# Shaping a minibinder against a PemK/MazF family toxin

The target is a PemK/MazF family toxin from a type II toxin-antitoxin system of Ignavibacteriota. Its binding site combines a helix bearing acidic and hydrophobic side chains with a nearby strand and loops.

Target sequence: MSRIDPVPPKYGEVWLVESREEESASDLWPAVVISSDAMEQMPLRLVAKIKNFQKGSGLWCVEVPQEKSSGLDQPAVVDAMQICSIETGRCRKRLGRLPADCMVEVAAAVAILVEHE

Starting 94-residue minibinder: DDDDDDGDDGELRRRGLELLRLLLKIQIRALRRAAENPDLDLDNVDKRLRRRFKKFRDEYKDIIPKRDFKRHKKRYNEIFDEVAEERERRFGGR

Folding the sequences together gives this model.
């Protein structure tokens, strides 16, 4: 590649993702990459949205460690029910990376919710 | 065997039990995946998974019978012991 772009989004990384809608072009929302790095060549990533912690989160929501490696300032959860496919160019800023013990829970929630096994 | 659904309140209980079953599957899958990684602290994963169960139990204790929570916890404990023992055989003996 003749030009080196920013580090490609990798599994477990927390990114601010840009909204596709033009009317909210400056909206950024946090998400964690849940697609395998084996798919690194793909121009797409599967992500799960991160939202502020609220009491009564569903069993599919995984609590995120605050501030440290995740890069999040507020109590947050990964919502395994809010999965979407995004172009890698919409990953605007890497905030951090979730610990592996957190990611095994996220991956488990996603897998069970899609009836894998 | 026609159904465990006993009319109106049986449906609410059945839905709660389905969610509890999903929780166990999530716990077990996370636990087994974590155990495959010798660099992960399995006790930390266990603590997070048990906390998740406690939160679920607090939310659903008026819907799901107590015996089902006890069965869930017993099943989780058995699997944790099995997974931890196998992990130690695989990585702990150096």
């Amino acid at each position: 590649m003749s030009r080196i772009d920013p580090v490609p989004p990798k599994y477990g990384e927390v990114w601010l993702v840009e909204s596709r809608e033009e009317e909210s072009a400056s909206d950024l929302w946090p998400a964690v990459v849940i697609s395998s790095d084996a798919m690194e060549q793909m121009p797409l990533r599967l992500v799960a949205k991160i939202k502020n912690f609220q009491k009564g989160s569903g069993l599919w929501c995984v609590e995120v460690p605050q501030e440290k490696s995740s890069g999040l300032d507020q109590p947050a959860v990964v919502d395994a029910m809010q999965i979407c496919s995004i172009e890698t160019g919409r990953c605007r800023k890497r905030l951090g990376r979730l610990p592996a013990d957190c990611m095994v829970e996220v991956a488990a929630a996603v897998a069970i919710l899609v009836e894998h096994e | 065997d026609d159904d465990d659904d006993d009319g109106d309140d049986g449906e609410l209980r059945r839905r709660g039990l389905e969610l509890l079953r999903l929780l166990l599957k999530i716990q077990i899958r996370a636990l087994r995946r974590a155990a495959e990684n010798p660099d992960l602290d399995l006790d930390n994963v266990d603590k997070r998974l048990r906390r998740r169960f406690k939160k679920f139990r607090d939310e659903y204790k008026d819907i799901i019978p107590k015996r089902d929570f006890k069965r869930h916890k017993k099943r989780y404990n058995e699997i944790f012991d099995e997974v931890a023992e196998e992990r130690e055989r695989r990585f702990g003996g150096r």

Initially, binder helix 1 lies along target Val104 to Ile112, while helix 2 meets target Leu59, Glu63, Asp101 and Glu105. All structures and binding outcomes here are computed, not measured. Each trial alters the parent sequence, meaning the best design so far, and residues belong to the binder unless labelled as the target's.

## The periphery and the helix 1 face

Trial 1. Asp8, early in helix 1, makes no lasting target contact. Is predicted binding preserved, improved or reduced following Asp8Gly?

Prediction: Preserved. Glycine also stays clear of the target, and the substitution is not kept.

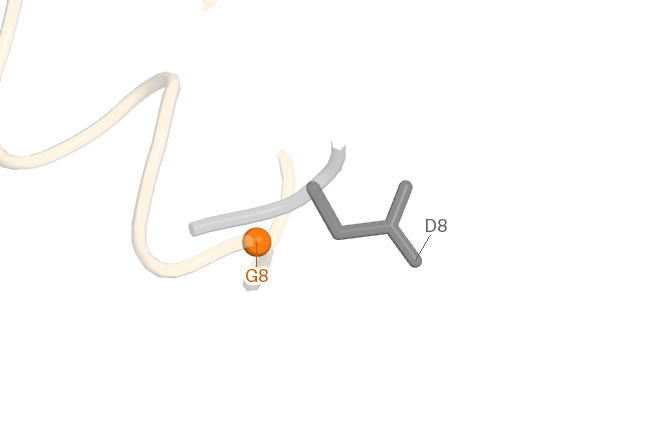
Asp8Gly, with the old side chain in gray overlaid on the new residue in orange; target residues, otherwise blue, are too distant to draw. Each close-up shows one of several predicted models, with close polar atoms joined by dashes; some don't hold up in repeat predictions, and the text doesn't count them.

Trial 2. Lys47 in helix 2 also lacks a target partner. Is this binder improved by Lys47Arg?

Prediction: It appears not; little changes. Arginine keeps the charge and finds no partner either, so the parent sequence stays.

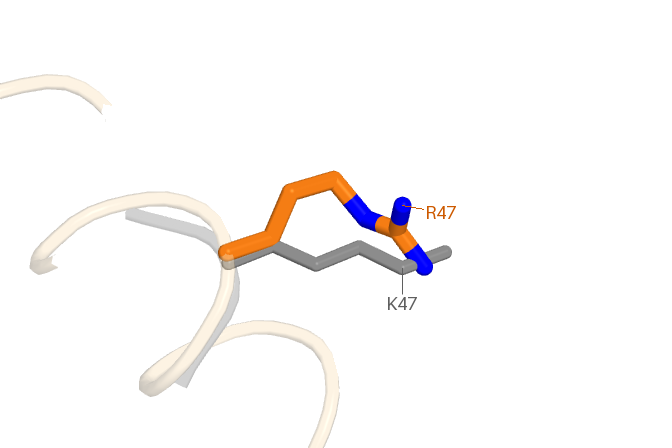
Lys47Arg, with no target residue near enough to show.

Trial 3. Leu19 in helix 1 touches target Leu59, and Val45 in helix 2 touches target Asp101. Do Leu19Met and Val45Ile make the modelled binder stickier?

Prediction: No, about equally sticky. Both conservative replacements keep their partners, although a few contacts shift elsewhere. Neither is carried forward.

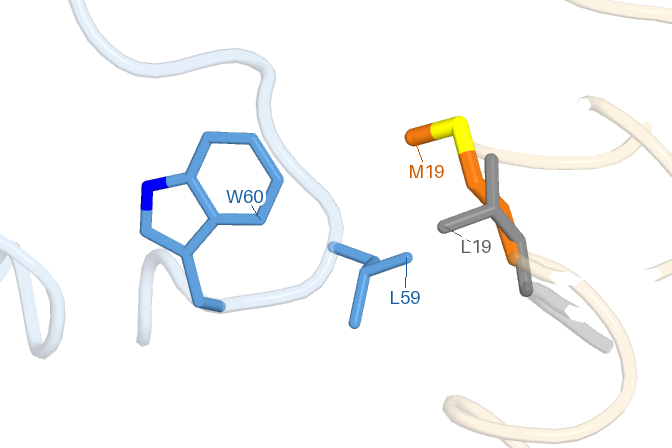
Leu19Met beside target Leu59 and Trp60.

Trial 4. Ala34 in helix 1 grazes target Val104. Would one anticipate the Ala34Trp variant to bind less well than the parent sequence?

Prediction: Yes, weaker binding is anticipated. The binder can no longer be placed reliably, perhaps because the large ring lacks room.

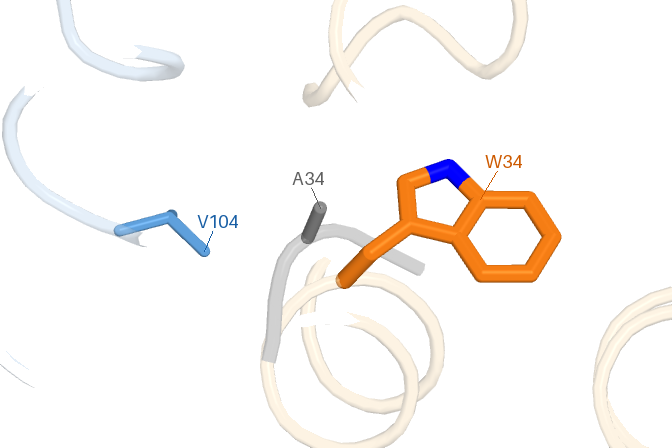
Ala34Trp beside target Val104.

Trial 5. In helix 1, Leu22 brushes target Ile112 and Gln27 has no partner; in helix 2, Phe56 rests against target Leu59. Suppose Leu22Arg, Gln27Ile and Phe56Ala were present. Would a poorer binder be expected?

Prediction: No, a far better one, and all three enter the parent sequence. The binder shifts, and Arg22 hydrogen-bonds to the backbone of target Ile112 while lying against the target's tail, Glu115 to Glu117. Ile27 remains out of contact, Ala56 only skims target Leu59, and Leu23 now reaches target Ile112. A long, positive side chain plausibly suits the acidic tail, but no single substitution can be credited.

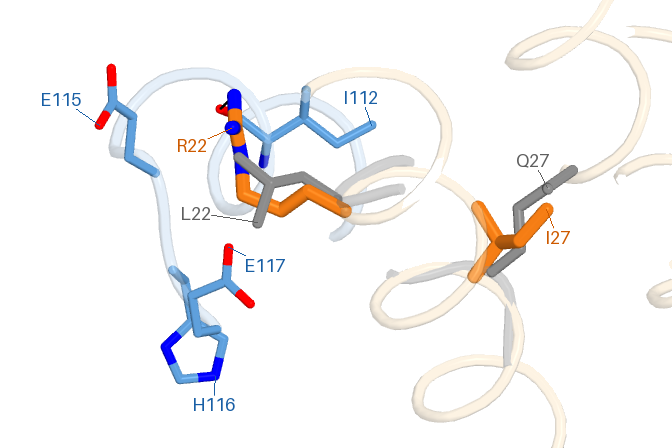
Leu22Arg and Gln27Ile, with the old binder overlaid on the new pose, and target Ile112, Glu115, His116 and Glu117.

## Around the target's helix

Trial 6. Lys25 forms a salt bridge with target Glu117. Arg48 and Arg51 in helix 2 both pair with target Glu105, and Arg48 also hydrogen-bonds to the backbone of target Glu63. Where does the variant with Lys25Ser, Arg48Gln and Arg51Lys land relative to the parent sequence?

Prediction: Far below it. No dependable complex emerges. Removing positive charges that face an acidic surface is a likely cause.

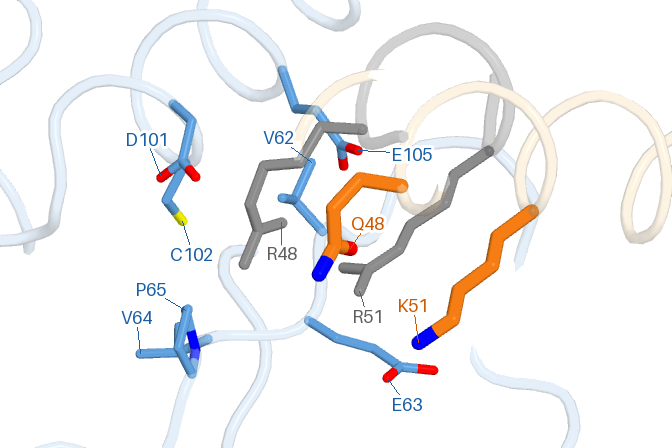
Arg48Gln and Arg51Lys near target Glu63, Asp101 and Glu105.

Trial 7. Ile26 in helix 1 nestles against target Ala108, Ala111 and Ile112, while Arg48 and Arg51 pair with target Glu105. Is predicted binding preserved, improved or reduced following Ile26Trp, Arg48His and Arg51Tyr?

Prediction: Greatly reduced. The binder's placement becomes uncertain. Tryptophan may crowd the target helix, and neither histidine nor tyrosine is likely to replace arginine's charge.

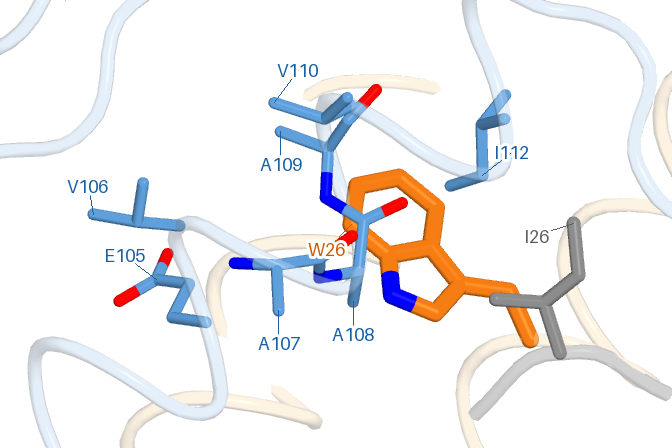
Ile26Trp overlaid on the parent pose, near target Ala108, Ala109 and Ile112.

Trial 8. Ala34 still sits just within reach of target Val104. Is this binder improved by Ala34Tyr?

Prediction: It appears not; computed binding worsens sharply, with no reliable docking. Tyrosine and tryptophan together suggest that this position cannot accommodate a large aromatic ring.

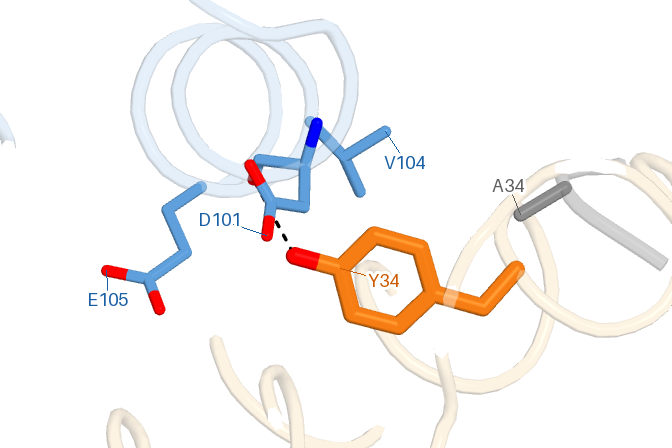
Ala34Tyr near target Asp101, Val104 and Glu105.

Trial 9. Lys25 pairs with target Glu117, Arg48 links target Glu63 and Glu105, and Tyr60 in helix 2 has no partner. Do Lys25Asp, Arg48His and Tyr60Met make the modelled binder stickier?

Prediction: No, much less sticky. His48 touches target Asp101 and Cys102 and hydrogen-bonds to target Glu105, but lacks arginine's salt bridge and backbone bond. Asp25 and Met60 make no lasting contact, and Arg22 trades its backbone bond for a salt bridge with target Glu115. Poorer charge matching at positions 25 and 48 probably contributes.

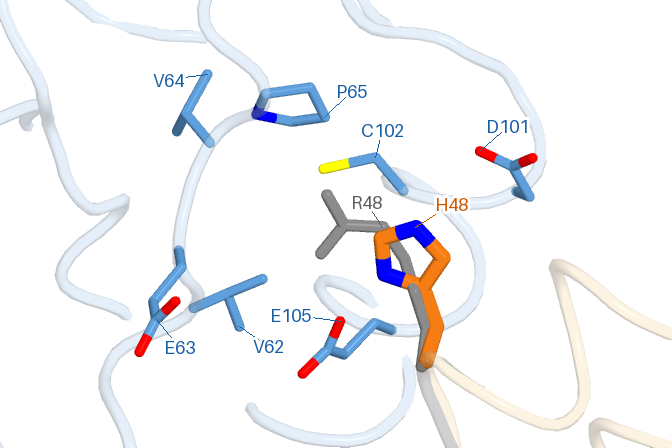
Arg48His near target Glu63, Asp101, Cys102 and Glu105.

Trial 10. Arg29 in helix 1 hydrogen-bonds to target His116, and Arg48 pairs with target Glu105. Lys55 in helix 2 hydrogen-bonds to target Ser57 and touches target Leu59. Would one anticipate weaker binding with Arg29Ala, Arg48Ser and Lys55Asp?

Prediction: Yes, far weaker binding is anticipated. The complex is poorly defined, plausibly because long, positive side chains give way to short ones, including an acid that this surface could repel.

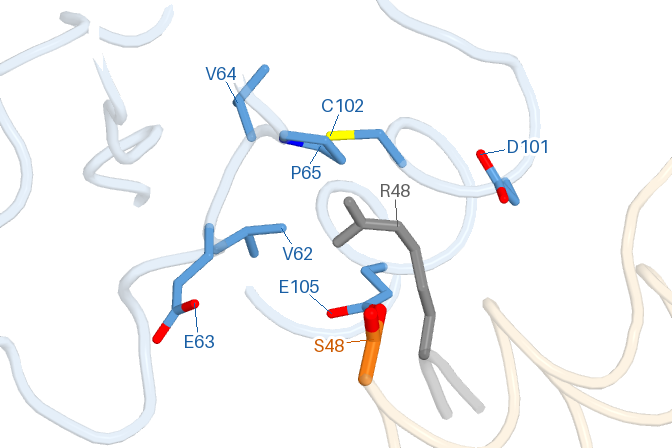
Arg48Ser near target Glu63, Asp101 and Glu105.

## Toward the target's loop and tail

Trial 11. Leu19 grazes target Ile112, Leu49 in helix 2 skims target Val104 and Ala108, and Lys55 meets target Ser57 and Leu59. Suppose Leu19Ile, Leu49Ile and Lys55Arg were present. Would a poorer binder be expected?

Prediction: Yes, a much poorer one, without a trustworthy placement. The contacts do not explain so large an effect from such conservative substitutions.

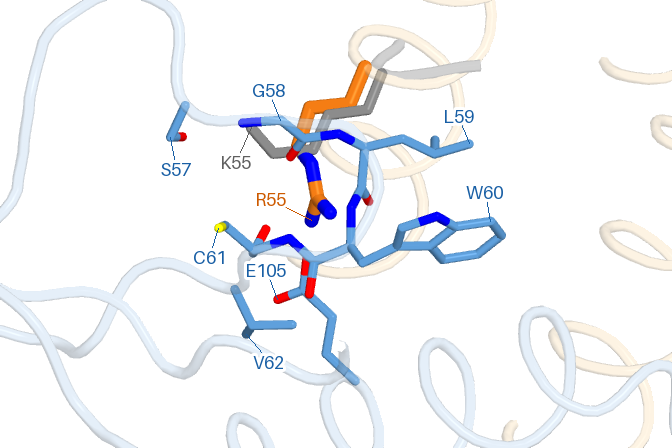
Lys55Arg overlaid on the parent pose, near target Ser57, Leu59 and Cys61.

Trial 12. Glu18 in helix 1 lies near the similarly charged target Glu117, Lys55 meets the target loop, and Tyr60 is out of contact. Where does the variant with Glu18Asp, Lys55Arg and Tyr60His land relative to the parent sequence?

Prediction: Far below it, with no clear binding arrangement. Lys55Arg is shared with the previous trial, so arginine's broader tip may fit the loop badly, though it is not tested alone.

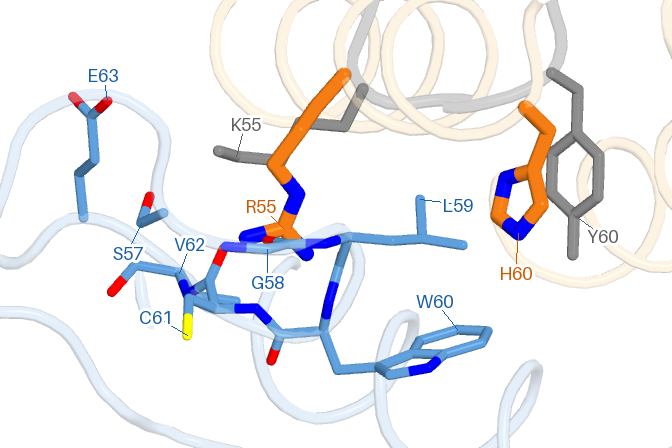
Lys55Arg and Tyr60His overlaid on the parent pose, with target Ser57 through Glu63.

Trial 13. Leu49 makes only glancing contact with target Val104 and Ala108. Is predicted binding preserved, improved or reduced following Leu49Pro?

Prediction: Greatly reduced, and docking becomes unreliable. Proline lacks the backbone hydrogen that a helix uses for bonding, so it probably distorts helix 2 right beside Arg48.

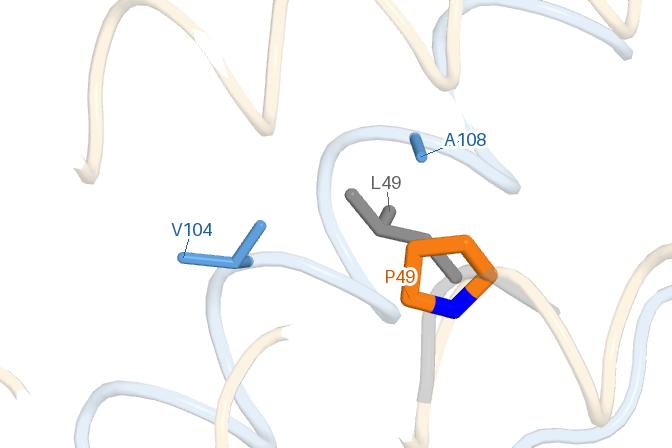
Leu49Pro overlaid on the parent pose, near target Val104 and Ala108.

Trial 14. Arg22 lies along the target's tail, Leu40 in the binder's connecting loop touches target Ala100, and Lys55 meets target Ser57 and Leu59. Is this binder improved by Arg22Glu, Leu40Lys and Lys55Gln?

Prediction: It appears not; computed binding worsens greatly, and no convincing complex forms. Glu22 may be repelled by the acidic tail, though losing a hydrophobic side chain at 40 or a charge at 55 could also matter.

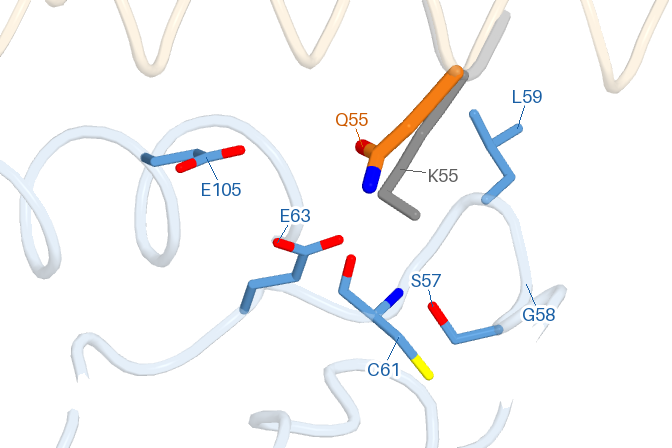
Lys55Gln overlaid on the parent pose, near target Ser57, Leu59 and Glu105.

Trial 15. Arg22 hydrogen-bonds to the backbone of target Ile112. Arg52 in helix 2 bonds to the target backbone at Leu59 and Cys61 and pairs with target Glu105. Do Arg22Lys and Arg52Asn make the modelled binder stickier?

Prediction: No, less sticky. Lys22 forms a salt bridge with target Glu115, but Asn52 hardly reaches the target. Lys55 picks up the interactions with target Cys61 and Glu105, which may cushion the loss of the arginines.

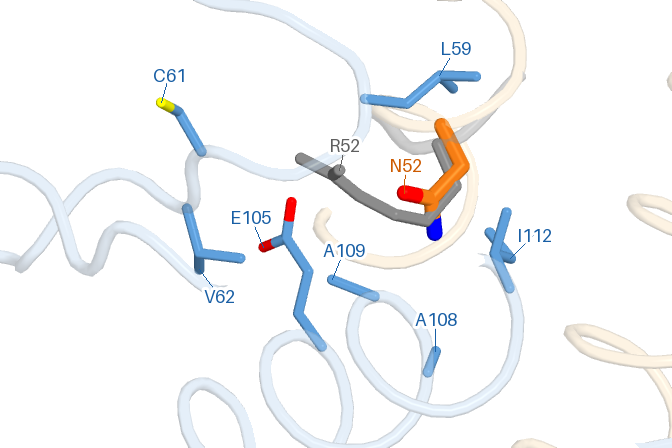
Arg52Asn near target Leu59, Cys61, Glu105 and Ile112.

Trial 16. Lys25 pairs with target Glu117, and Arg29 hydrogen-bonds to target His116. Would one anticipate weaker binding with Lys25Leu and Arg29Leu?

Prediction: Yes, much weaker binding is anticipated, with the binder's position unresolved. Leucine side chains can make neither interaction, suggesting that this edge of helix 1 needs some polar character to meet the tail.

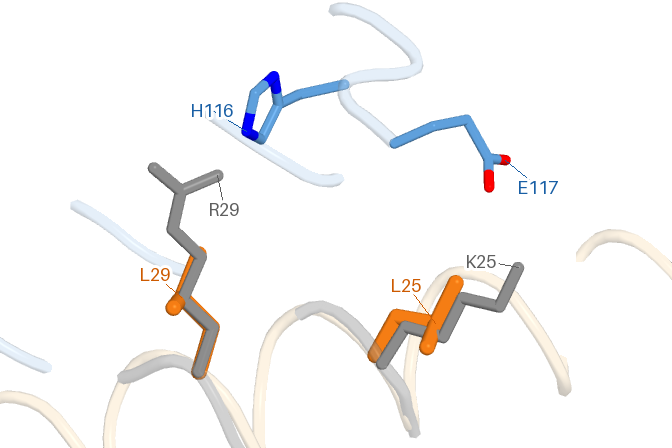
Lys25Leu and Arg29Leu overlaid on the parent pose, near target His116 and Glu117.

## The surface around target Ile112

Trial 17. Leu23 in helix 1 rests against target Ile112. Suppose Leu23Ala were present. Would a poorer binder be expected?

Prediction: No, a better one, and it becomes the parent sequence. Ala23 still touches target Ile112. The unfavorable approach of Glu18 to target Glu117 disappears, but so do the hydrogen bonds from Arg22 to target Ile112 and from Lys55 to target Ser57. A smaller side chain may let the helix settle more comfortably, though these mixed contact changes do not fully explain the gain.

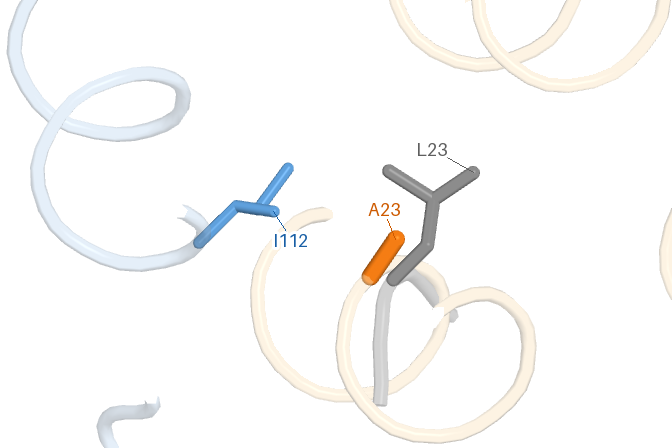
Leu23Ala beside target Ile112.

Trial 18. Arg13 in helix 1 has no target partner, whereas Arg52 bonds to the target backbone at Leu59 and Cys61 and pairs with target Glu105. Where does the variant with Arg13Val and Arg52Leu land relative to the parent sequence?

Prediction: Above it, and both substitutions are kept. Leu52 nestles among target Trp60, Glu105, Ala108, Ala109 and Ile112, while Val13 stays out of contact. Arg48 gains a salt bridge with target Asp101, and Ile26 reaches target His116. Leucine plausibly fills this largely hydrophobic patch better than arginine or asparagine, although its effect is not separated from that of Arg13Val.

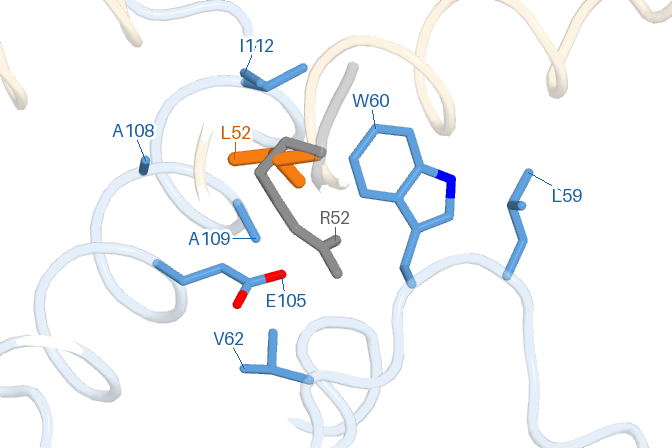
Arg52Leu among target Trp60, Glu105, Ala108, Ala109 and Ile112.

## The whole interface

The best design overall carries Arg13Val, Leu22Arg, Leu23Ala, Gln27Ile, Arg52Leu and Phe56Ala. It has a confidently modelled interface and is predicted to bind far better than the starting design.

Final sequence: DDDDDDGDDGELVRRGLELLRRALKIIIRALRRAAENPDLDLDNVDKRLRRLFKKARDEYKDIIPKRDFKRHKKRYNEIFDEVAEERERRFGGR

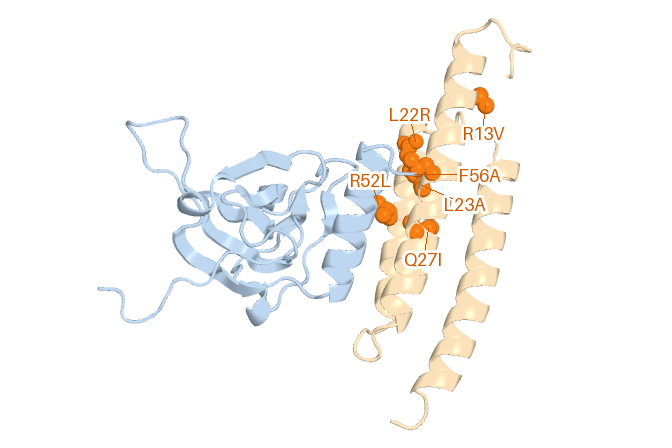
The final complex, with the target pale blue, the binder pale orange and side chains that differ from the start as orange spheres.

The predictions favor a compact hydrophobic center over the target's Ala108 to Ile112 stretch, made of a small Ala23 and the aliphatic Ile26 and Leu52. Of the retained substitutions, only Leu23Ala is tested alone, so the other preferences are less certain.

Around that center, they favor long, positive side chains. In the final model, Arg22 again bonds to the backbone of target Ile112 and lies along the tail, while Arg29 bonds to target His116. Arg48 links the backbone of target Glu63 with target Asp101 and Glu105, and Lys55 engages target Cys61 and Glu105.

The predictions argue against large aromatic rings at position 34 and proline at 49. On the evidence of combined substitutions, they also discourage tryptophan at 26, arginine at 55, and neutral or acidic replacements for the positive residues at 22, 25, 29, 48 and 55.